# Designing an antibody Fv against a Drancourtella carrier domain-containing protein

The target, from a carrier domain-containing protein of Drancourtella sp. An12: MVFMTVQEAKEDIIQSIIKITETEAEVTENTEVVHGLGLASMEVFMLLGELEDIYGIDLSPKMVEHVKTVGELCNIIIDRLRG

The starting Fv: VH: QVQLQESGPGLVAPSQSLSITCTVSGFSLTNYIVNWVRQPPGKGLEWLGMIITEEETRYNSALKSRLSISKDNSKSQVFLKMNSLHTDDTARYYCARQDTYIMDYWGQGTTVTVSS VL: DIVLTQSPASLSASVGETVTITCRASGNLEEDLAWYQQKQGKSPQLLVYYADSLADGVPSRFSGSGSGTQYSLKINSLQPDDFGSYYCQHHSGWSTFGGGTKLEIK

Predicted structure:
């Protein structure tokens, strides 16, 4: 995956999250991943696995352990894409 | 209060099938993955498989041809079936709840002895 | 498939000693490694997850460490209640356990 800007990458990731979770909620960088999207533990497991597949990256449980918001998750994914 | 409890046949003859039921309470099977793990007497833990959704399961590759895991979300029950039993399938069988990547709650286990 | 090799298979130690048990992996685990304690006649209980995070209620004399293919569980100031078996576990959508380490006090 190649993106022109950080903002372009974040928008793509947010759309992927919307598609994977099928949420009708508004999703922004400030949206909380668990509570804002209404995800159970199983759905978090599935979301992270699908994001790994889409972006061709590994998301270590340690990297995402303290992630609360969609913006924080985006930043981790973008960091992995550029490393 | 999260609880898991296994119920199985105790004694089974070789070449027969094993069926074990894990009954859960304090959480919903629509929200959590459940794993099956066994432990032969005096030996270590062996992961058997897990059930993610009613349609999604994963199995230990060495045992996959003999295993079937299913669940009934409305009854709060998870089922393990193992075919073509051998005496070395004698073990204590556990179900365990998974929170994202870790097994945080375990049942007390049920012992199954495979013997003529 | 990832294989986890624990060492030692068994060890004896005195109360108050510090012990270290290890888990070696056949491939990079990226810190997706947990430690479980199984006291005699009981079910396993989670001690450490993500290589170095203590589960709730676990005494701070337990610590996990490691990265890549090499991981350790350290028990400082060994107590009588610590005897039993210890298992490492890796989860990457499929799960596997190490062979276990039996810890005997004295």

The target site combines a largely hydrophobic helical patch (Ser41, Met42, Val44, Phe45, Met46, Leu48), helical Pro61, Lys62 and Glu65, and loop residues Ala40, Asp58 and Ser60. Binder residues are marked heavy or light and numbered sequentially along each chain, not by an antibody scheme.

All structures and outcomes here are computed, and none has been measured.

## Round 1: heavy Y32P

Problem: What does proline do in CDR-H1?

Solution: Heavy Y32P greatly underperforms the starting design in silico. Heavy Tyr32 rests against target Ser41, whereas the variant has no reliable binding pose. Proline removes the aromatic ring and backbone NH, possibly distorting the loop.

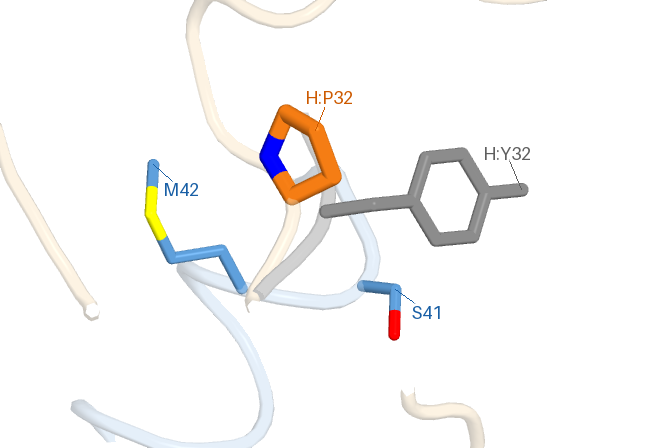
Heavy Y32P overlaid on the earlier pose, with the old side chain gray, the new orange, and target Ser41 and Met42 blue. Here and below, any dashes link polar atoms that lie close in one sampled model; only those that persist from model to model count as bonds in the text.

## Round 2: heavy Y32W/Q98T

Problem: How does a larger ring fare alongside a shorter CDR-H3 side chain?

Solution: Heavy Y32W/Q98T is strongly disfavored by the calculation. Both original residues meet target Ser41, heavy Gln98 only lightly, as it does target Phe45. The variant cannot be placed reliably, and neither replacement can be singled out.

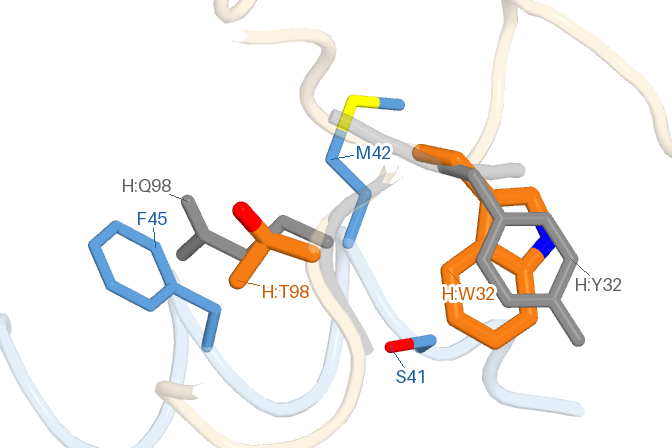
Heavy Y32W/Q98T overlaid on the earlier pose, near target Ser41, Met42 and Phe45.

## Round 3: heavy Y101F/light Y49F

Problem: What happens when two tyrosines become phenylalanines?

Solution: Heavy Y101F/light Y49F is predicted to bind far worse. Heavy Tyr101 lies against target Phe45 and Pro61, while light Tyr49 grazes target Glu65. The pose becomes uncertain although both rings remain, suggesting that at least one hydroxyl matters.

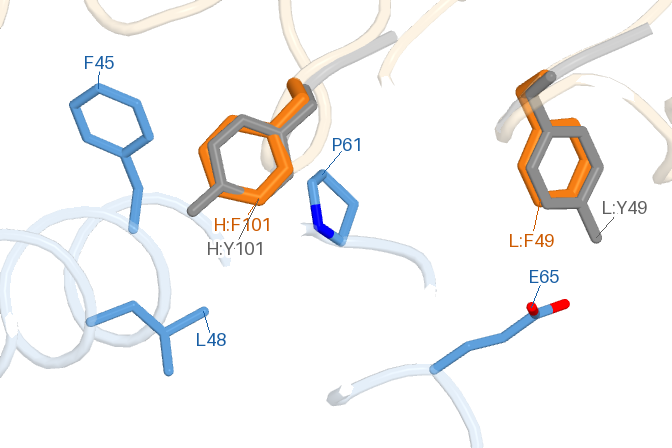
Heavy Y101F/light Y49F with target Phe45, Leu48, Pro61 and Glu65.

## Round 4: heavy Y32L/T100L

Problem: Do leucines suit the surroundings of target Ser41?

Solution: Heavy Y32L/T100L is far inferior by the score. Heavy Tyr32 contacts that serine and heavy Thr100 hydrogen-bonds to it through the backbone. Leucine could in principle keep a backbone bond, yet no dependable complex emerges.

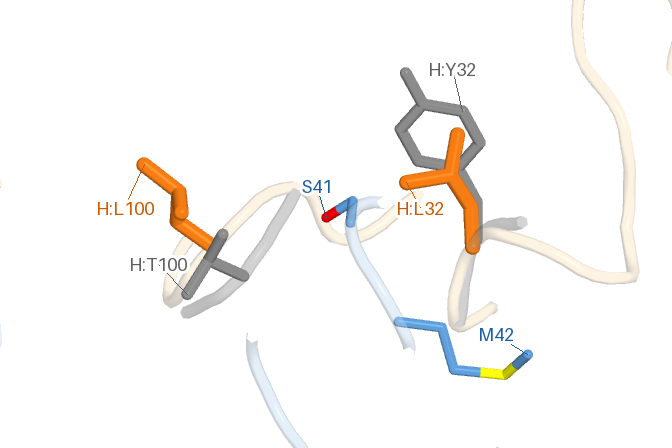
Heavy Y32L/T100L overlaid on the earlier pose, beside target Ser41 and Met42.

## Round 5: heavy L29P/light E30T

Problem: What comes of changing the first CDR of each chain?

Solution: Heavy L29P/light E30T outperforms the start in silico and becomes the working design. Light Glu30 makes a backbone hydrogen bond to target Ser60 but sits near the like charge of target Asp58. Neutral threonine only brushes that serine. Reduced repulsion is a plausible explanation, though heavy position 29, without lasting target contact before or after, may contribute indirectly.

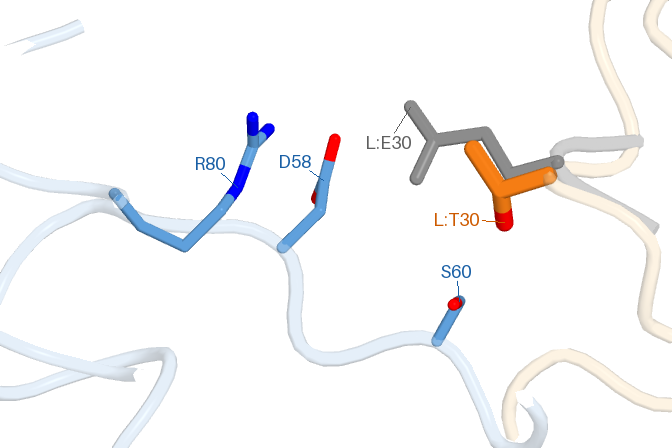
Light E30T with target Asp58, Ser60 and Arg80.

## Round 6: heavy I33A/I102R

Problem: How do alanine and arginine serve in place of two isoleucines?

Solution: The calculation strongly disfavors heavy I33A/I102R against the working design. Heavy Ile33 nestles against target Met42 and Phe45, while heavy Ile102 has no consistent target contact. The variant's uncertain placement could reflect lost hydrophobic packing, the added charge, or both.

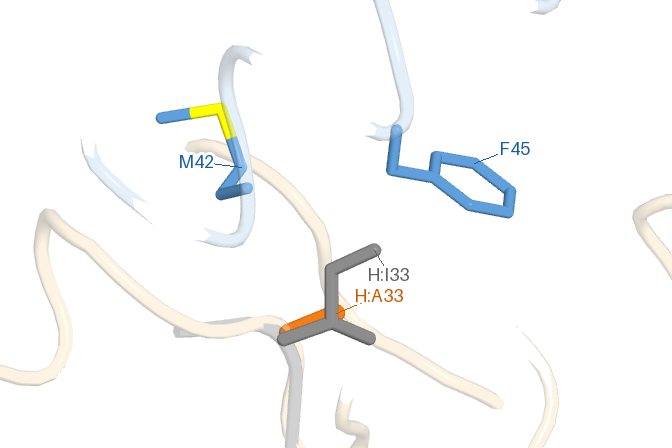
Heavy I33A overlaid on the earlier pose, with target Met42 and Phe45.

## Round 7: heavy N31Q/Y32H

Problem: What do a longer amide and a smaller ring do in CDR-H1?

Solution: Heavy N31Q/Y32H is predicted to bind worse. Heavy Gln31 retains the contact with target Ala40 and the backbone hydrogen bond to target Met42, but loses the one to target Ser41. Heavy His32 still touches that serine. The missing bond may contribute.

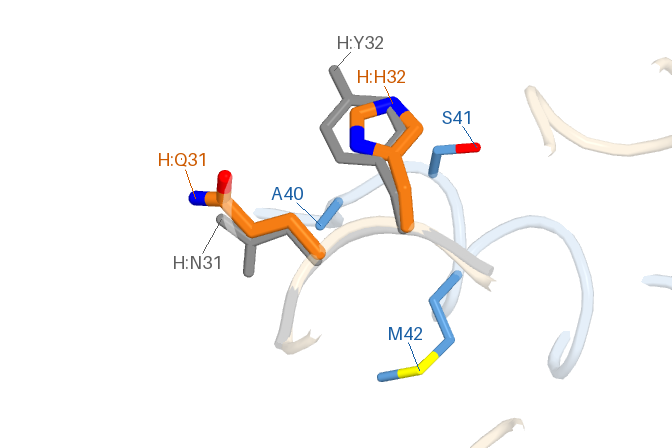
Heavy N31Q/Y32H with target Ala40, Ser41 and Met42.

## Round 8: heavy E56H/light Y49H

Problem: How do histidines fare at the interface rim?

Solution: Heavy E56H/light Y49H underperforms by a wide margin in silico. Heavy Glu56 skims target Met46 and light Tyr49 skims target Glu65. Such slight contacts do not explain why the variant lacks a trustworthy pose.

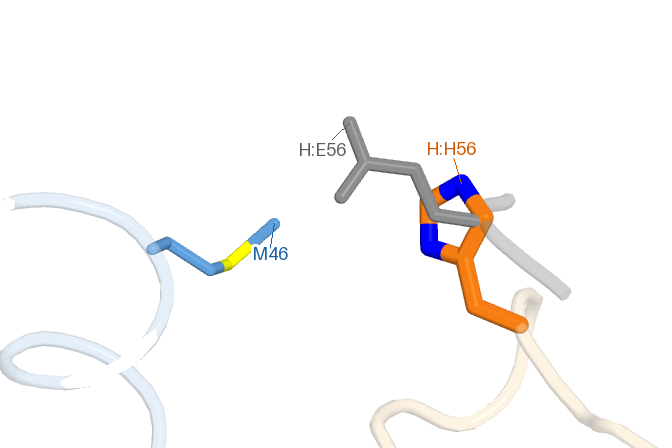
Heavy E56H beside target Met46.

## Round 9: light Y49P

Problem: What does proline do at this framework position?

Solution: Light Y49P is about level by the score and is not kept. The faint contact with target Glu65 disappears, so it seems dispensable.

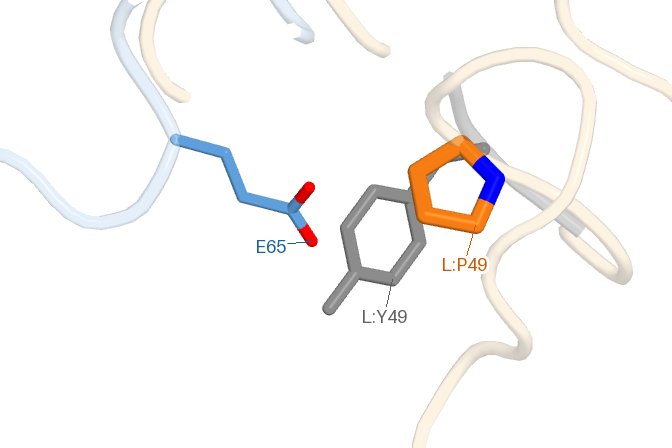
Light Y49P beside target Glu65.

## Round 10: heavy R58D/light Y50F

Problem: What follows from reversing a charge and removing a hydroxyl?

Solution: Predicted binding is far worse with heavy R58D/light Y50F. Light Tyr50 lies against target Pro61 and Glu65, whereas heavy Arg58 has no regular target partner. With the variant's pose unresolved, either replacement could be responsible.

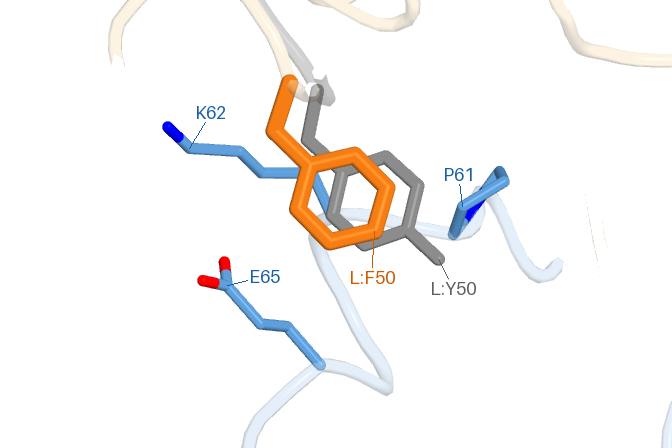
Light Y50F with target Pro61, Lys62 and Glu65.

## Round 11: heavy Y32H

Problem: How does this histidine fare with heavy Asn31 retained?

Solution: Heavy Y32H alone is inferior by the score. Both rings contact target Ser41, so tyrosine's larger surface may simply fit better. This replacement could account for much of the decline in round 7.

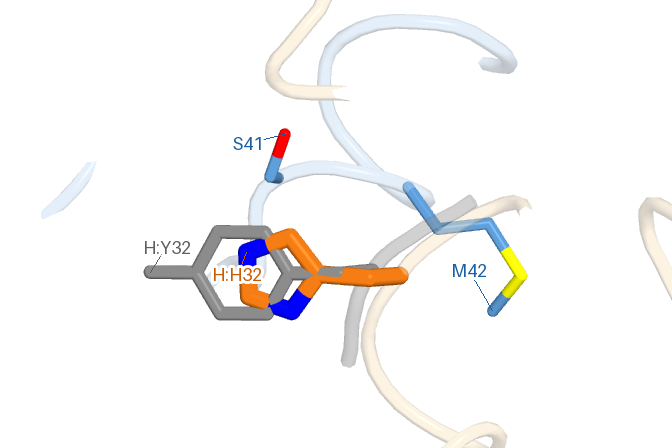
Heavy Y32H with target Ser41 and Met42.

## Round 12: heavy N31S/Y101W

Problem: What if one contact residue shrinks while another grows?

Solution: Heavy N31S/Y101W is sharply disfavored by the calculation. Heavy Asn31 pairs its backbone with target Ser41 and Met42, and heavy Tyr101 fits among target Phe45, Leu48 and Pro61. No convincing pose remains. Tryptophan may fit poorly, but its effect is not isolated.

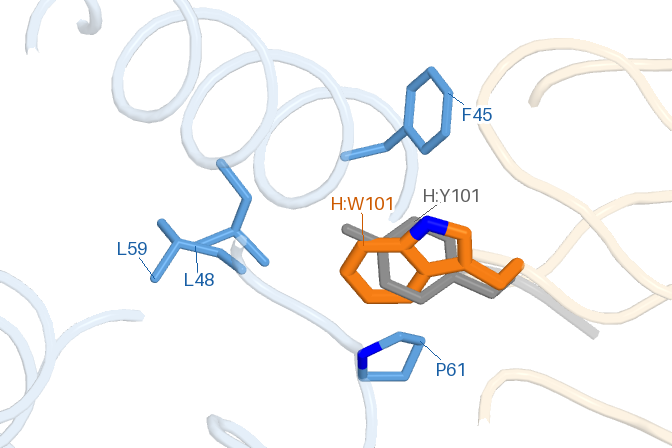
Heavy Y101W with target Phe45, Leu48, Leu59 and Pro61.

## Round 13: light D32N

Problem: What does exchanging an acid for its amide do in CDR-L1?

Solution: Light D32N is predicted to bind better and joins the working design. Both side chains contact target Pro61, and light Thr30 now settles against target Ser60. A neutral amide is probably easier than a carboxylate to bury beside proline's nonpolar ring.

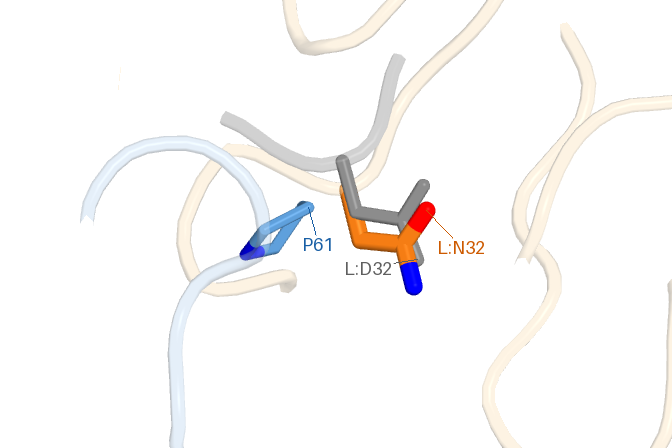
Light D32N beside target Pro61.

## Round 14: light D52N/G93I

Problem: How does the same exchange fare in CDR-L2, with isoleucine added in CDR-L3?

Solution: Light D52N/G93I greatly underperforms the working design in silico. Light Asp52 forms a salt bridge with target Lys62, and light Gly93 just reaches target Phe45. Losing the charge pair or crowding the glycine position could explain the unreliable pose.

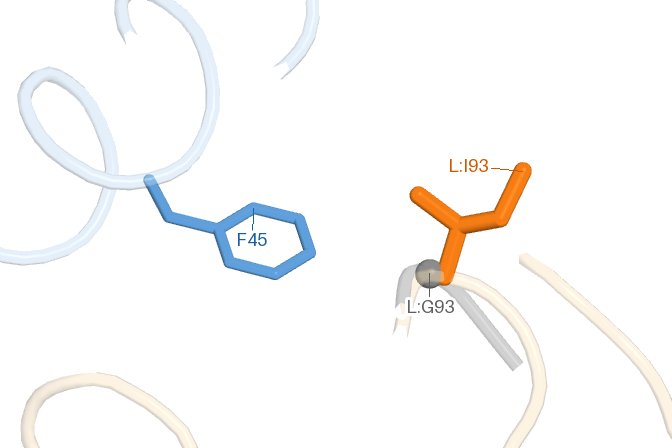
Light G93I overlaid on the earlier pose, beside target Phe45.

## Round 15: heavy T53D

Problem: What does another acid do in CDR-H2?

Solution: Heavy T53D leaves predicted binding essentially unchanged and is not adopted. Threonine's glancing contact with target Met42 is lost, apparently at little cost.

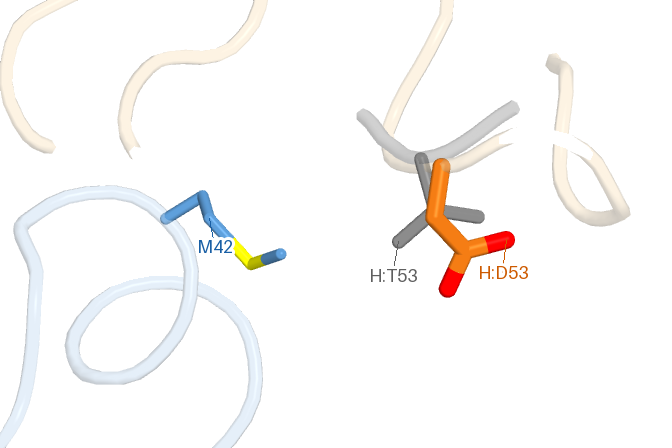
Heavy T53D beside target Met42.

## Round 16: heavy Y101V

Problem: How does a branched side chain compare with the CDR-H3 ring?

Solution: By the score, heavy Y101V is far inferior. Tyrosine spans target Phe45 and Pro61, while valine yields no reliable placement and is probably too short to bridge them.

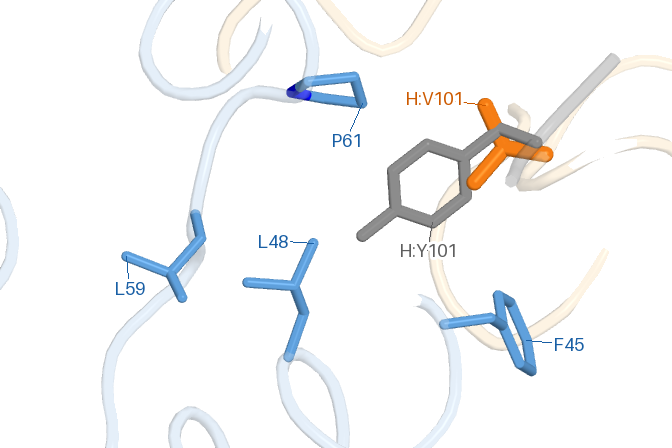
Heavy Y101V with target Phe45, Leu48, Leu59 and Pro61.

## Round 17: heavy T100I/light S92D

Problem: What happens when CDR-H3 gains a nonpolar side chain and CDR-L3 an acid?

Solution: The calculation favors heavy T100I/light S92D, and both are kept. Heavy Ile100 preserves the backbone hydrogen bond to target Ser41 and adds packing against target Val44. That hydrophobic contact plausibly helps, although light position 92, without persistent target contact in either form, may also matter.

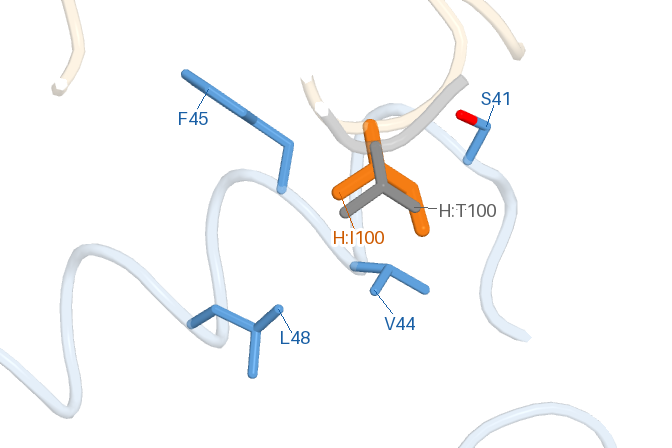
Heavy T100I with target Ser41, Val44, Phe45 and Leu48.

## The resulting design

The best design overall: VH: QVQLQESGPGLVAPSQSLSITCTVSGFSPTNYIVNWVRQPPGKGLEWLGMIITEEETRYNSALKSRLSISKDNSKSQVFLKMNSLHTDDTARYYCARQDIYIMDYWGQGTTVTVSS VL: DIVLTQSPASLSASVGETVTITCRASGNLTENLAWYQQKQGKSPQLLVYYADSLADGVPSRFSGSGSGTQYSLKINSLQPDDFGSYYCQHHDGWSTFGGGTKLEIK

It carries heavy L29P/T100I and light E30T/D32N/S92D. Its interface is confidently modelled, and it is predicted to bind far better than the start.

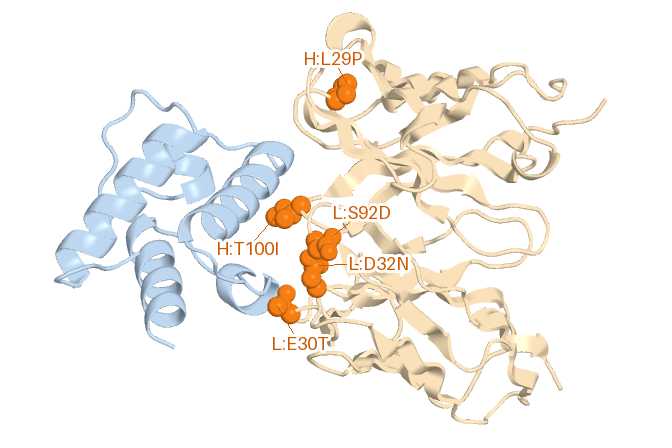
The final complex, with the target pale blue, the binder pale orange and side chains that differ from the start as orange spheres.

## What this target wants from a binder

The predictions favor hydrophobic cover for target Met42, Phe45 and Met46, supplied by heavy Ile33, Met50 and Ile52, with light His91 also against the phenylalanine. Heavy Tyr101 bridges target Phe45 and Pro61. Around target Ser41, they favor heavy Tyr32 and hydrogen bonds from heavy Asp99 and the backbones of heavy Asn31 and Ile100, the latter also reaching target Val44.

Near target Asp58, Ser60 and Pro61, the favored designs use neutral polar residues, light Thr30 and Asn32. They retain light Tyr50 across target Pro61, Lys62 and Glu65, and an acid, light Asp52, opposite the lysine.

The calculations argue against replacing heavy Tyr32 or Tyr101, since every such variant falls behind, even with another aromatic ring. More tentatively, because the evidence comes from paired replacements, they discourage shrinking heavy Ile33, placing an acid beside target Asp58 and removing the salt bridge to target Lys62.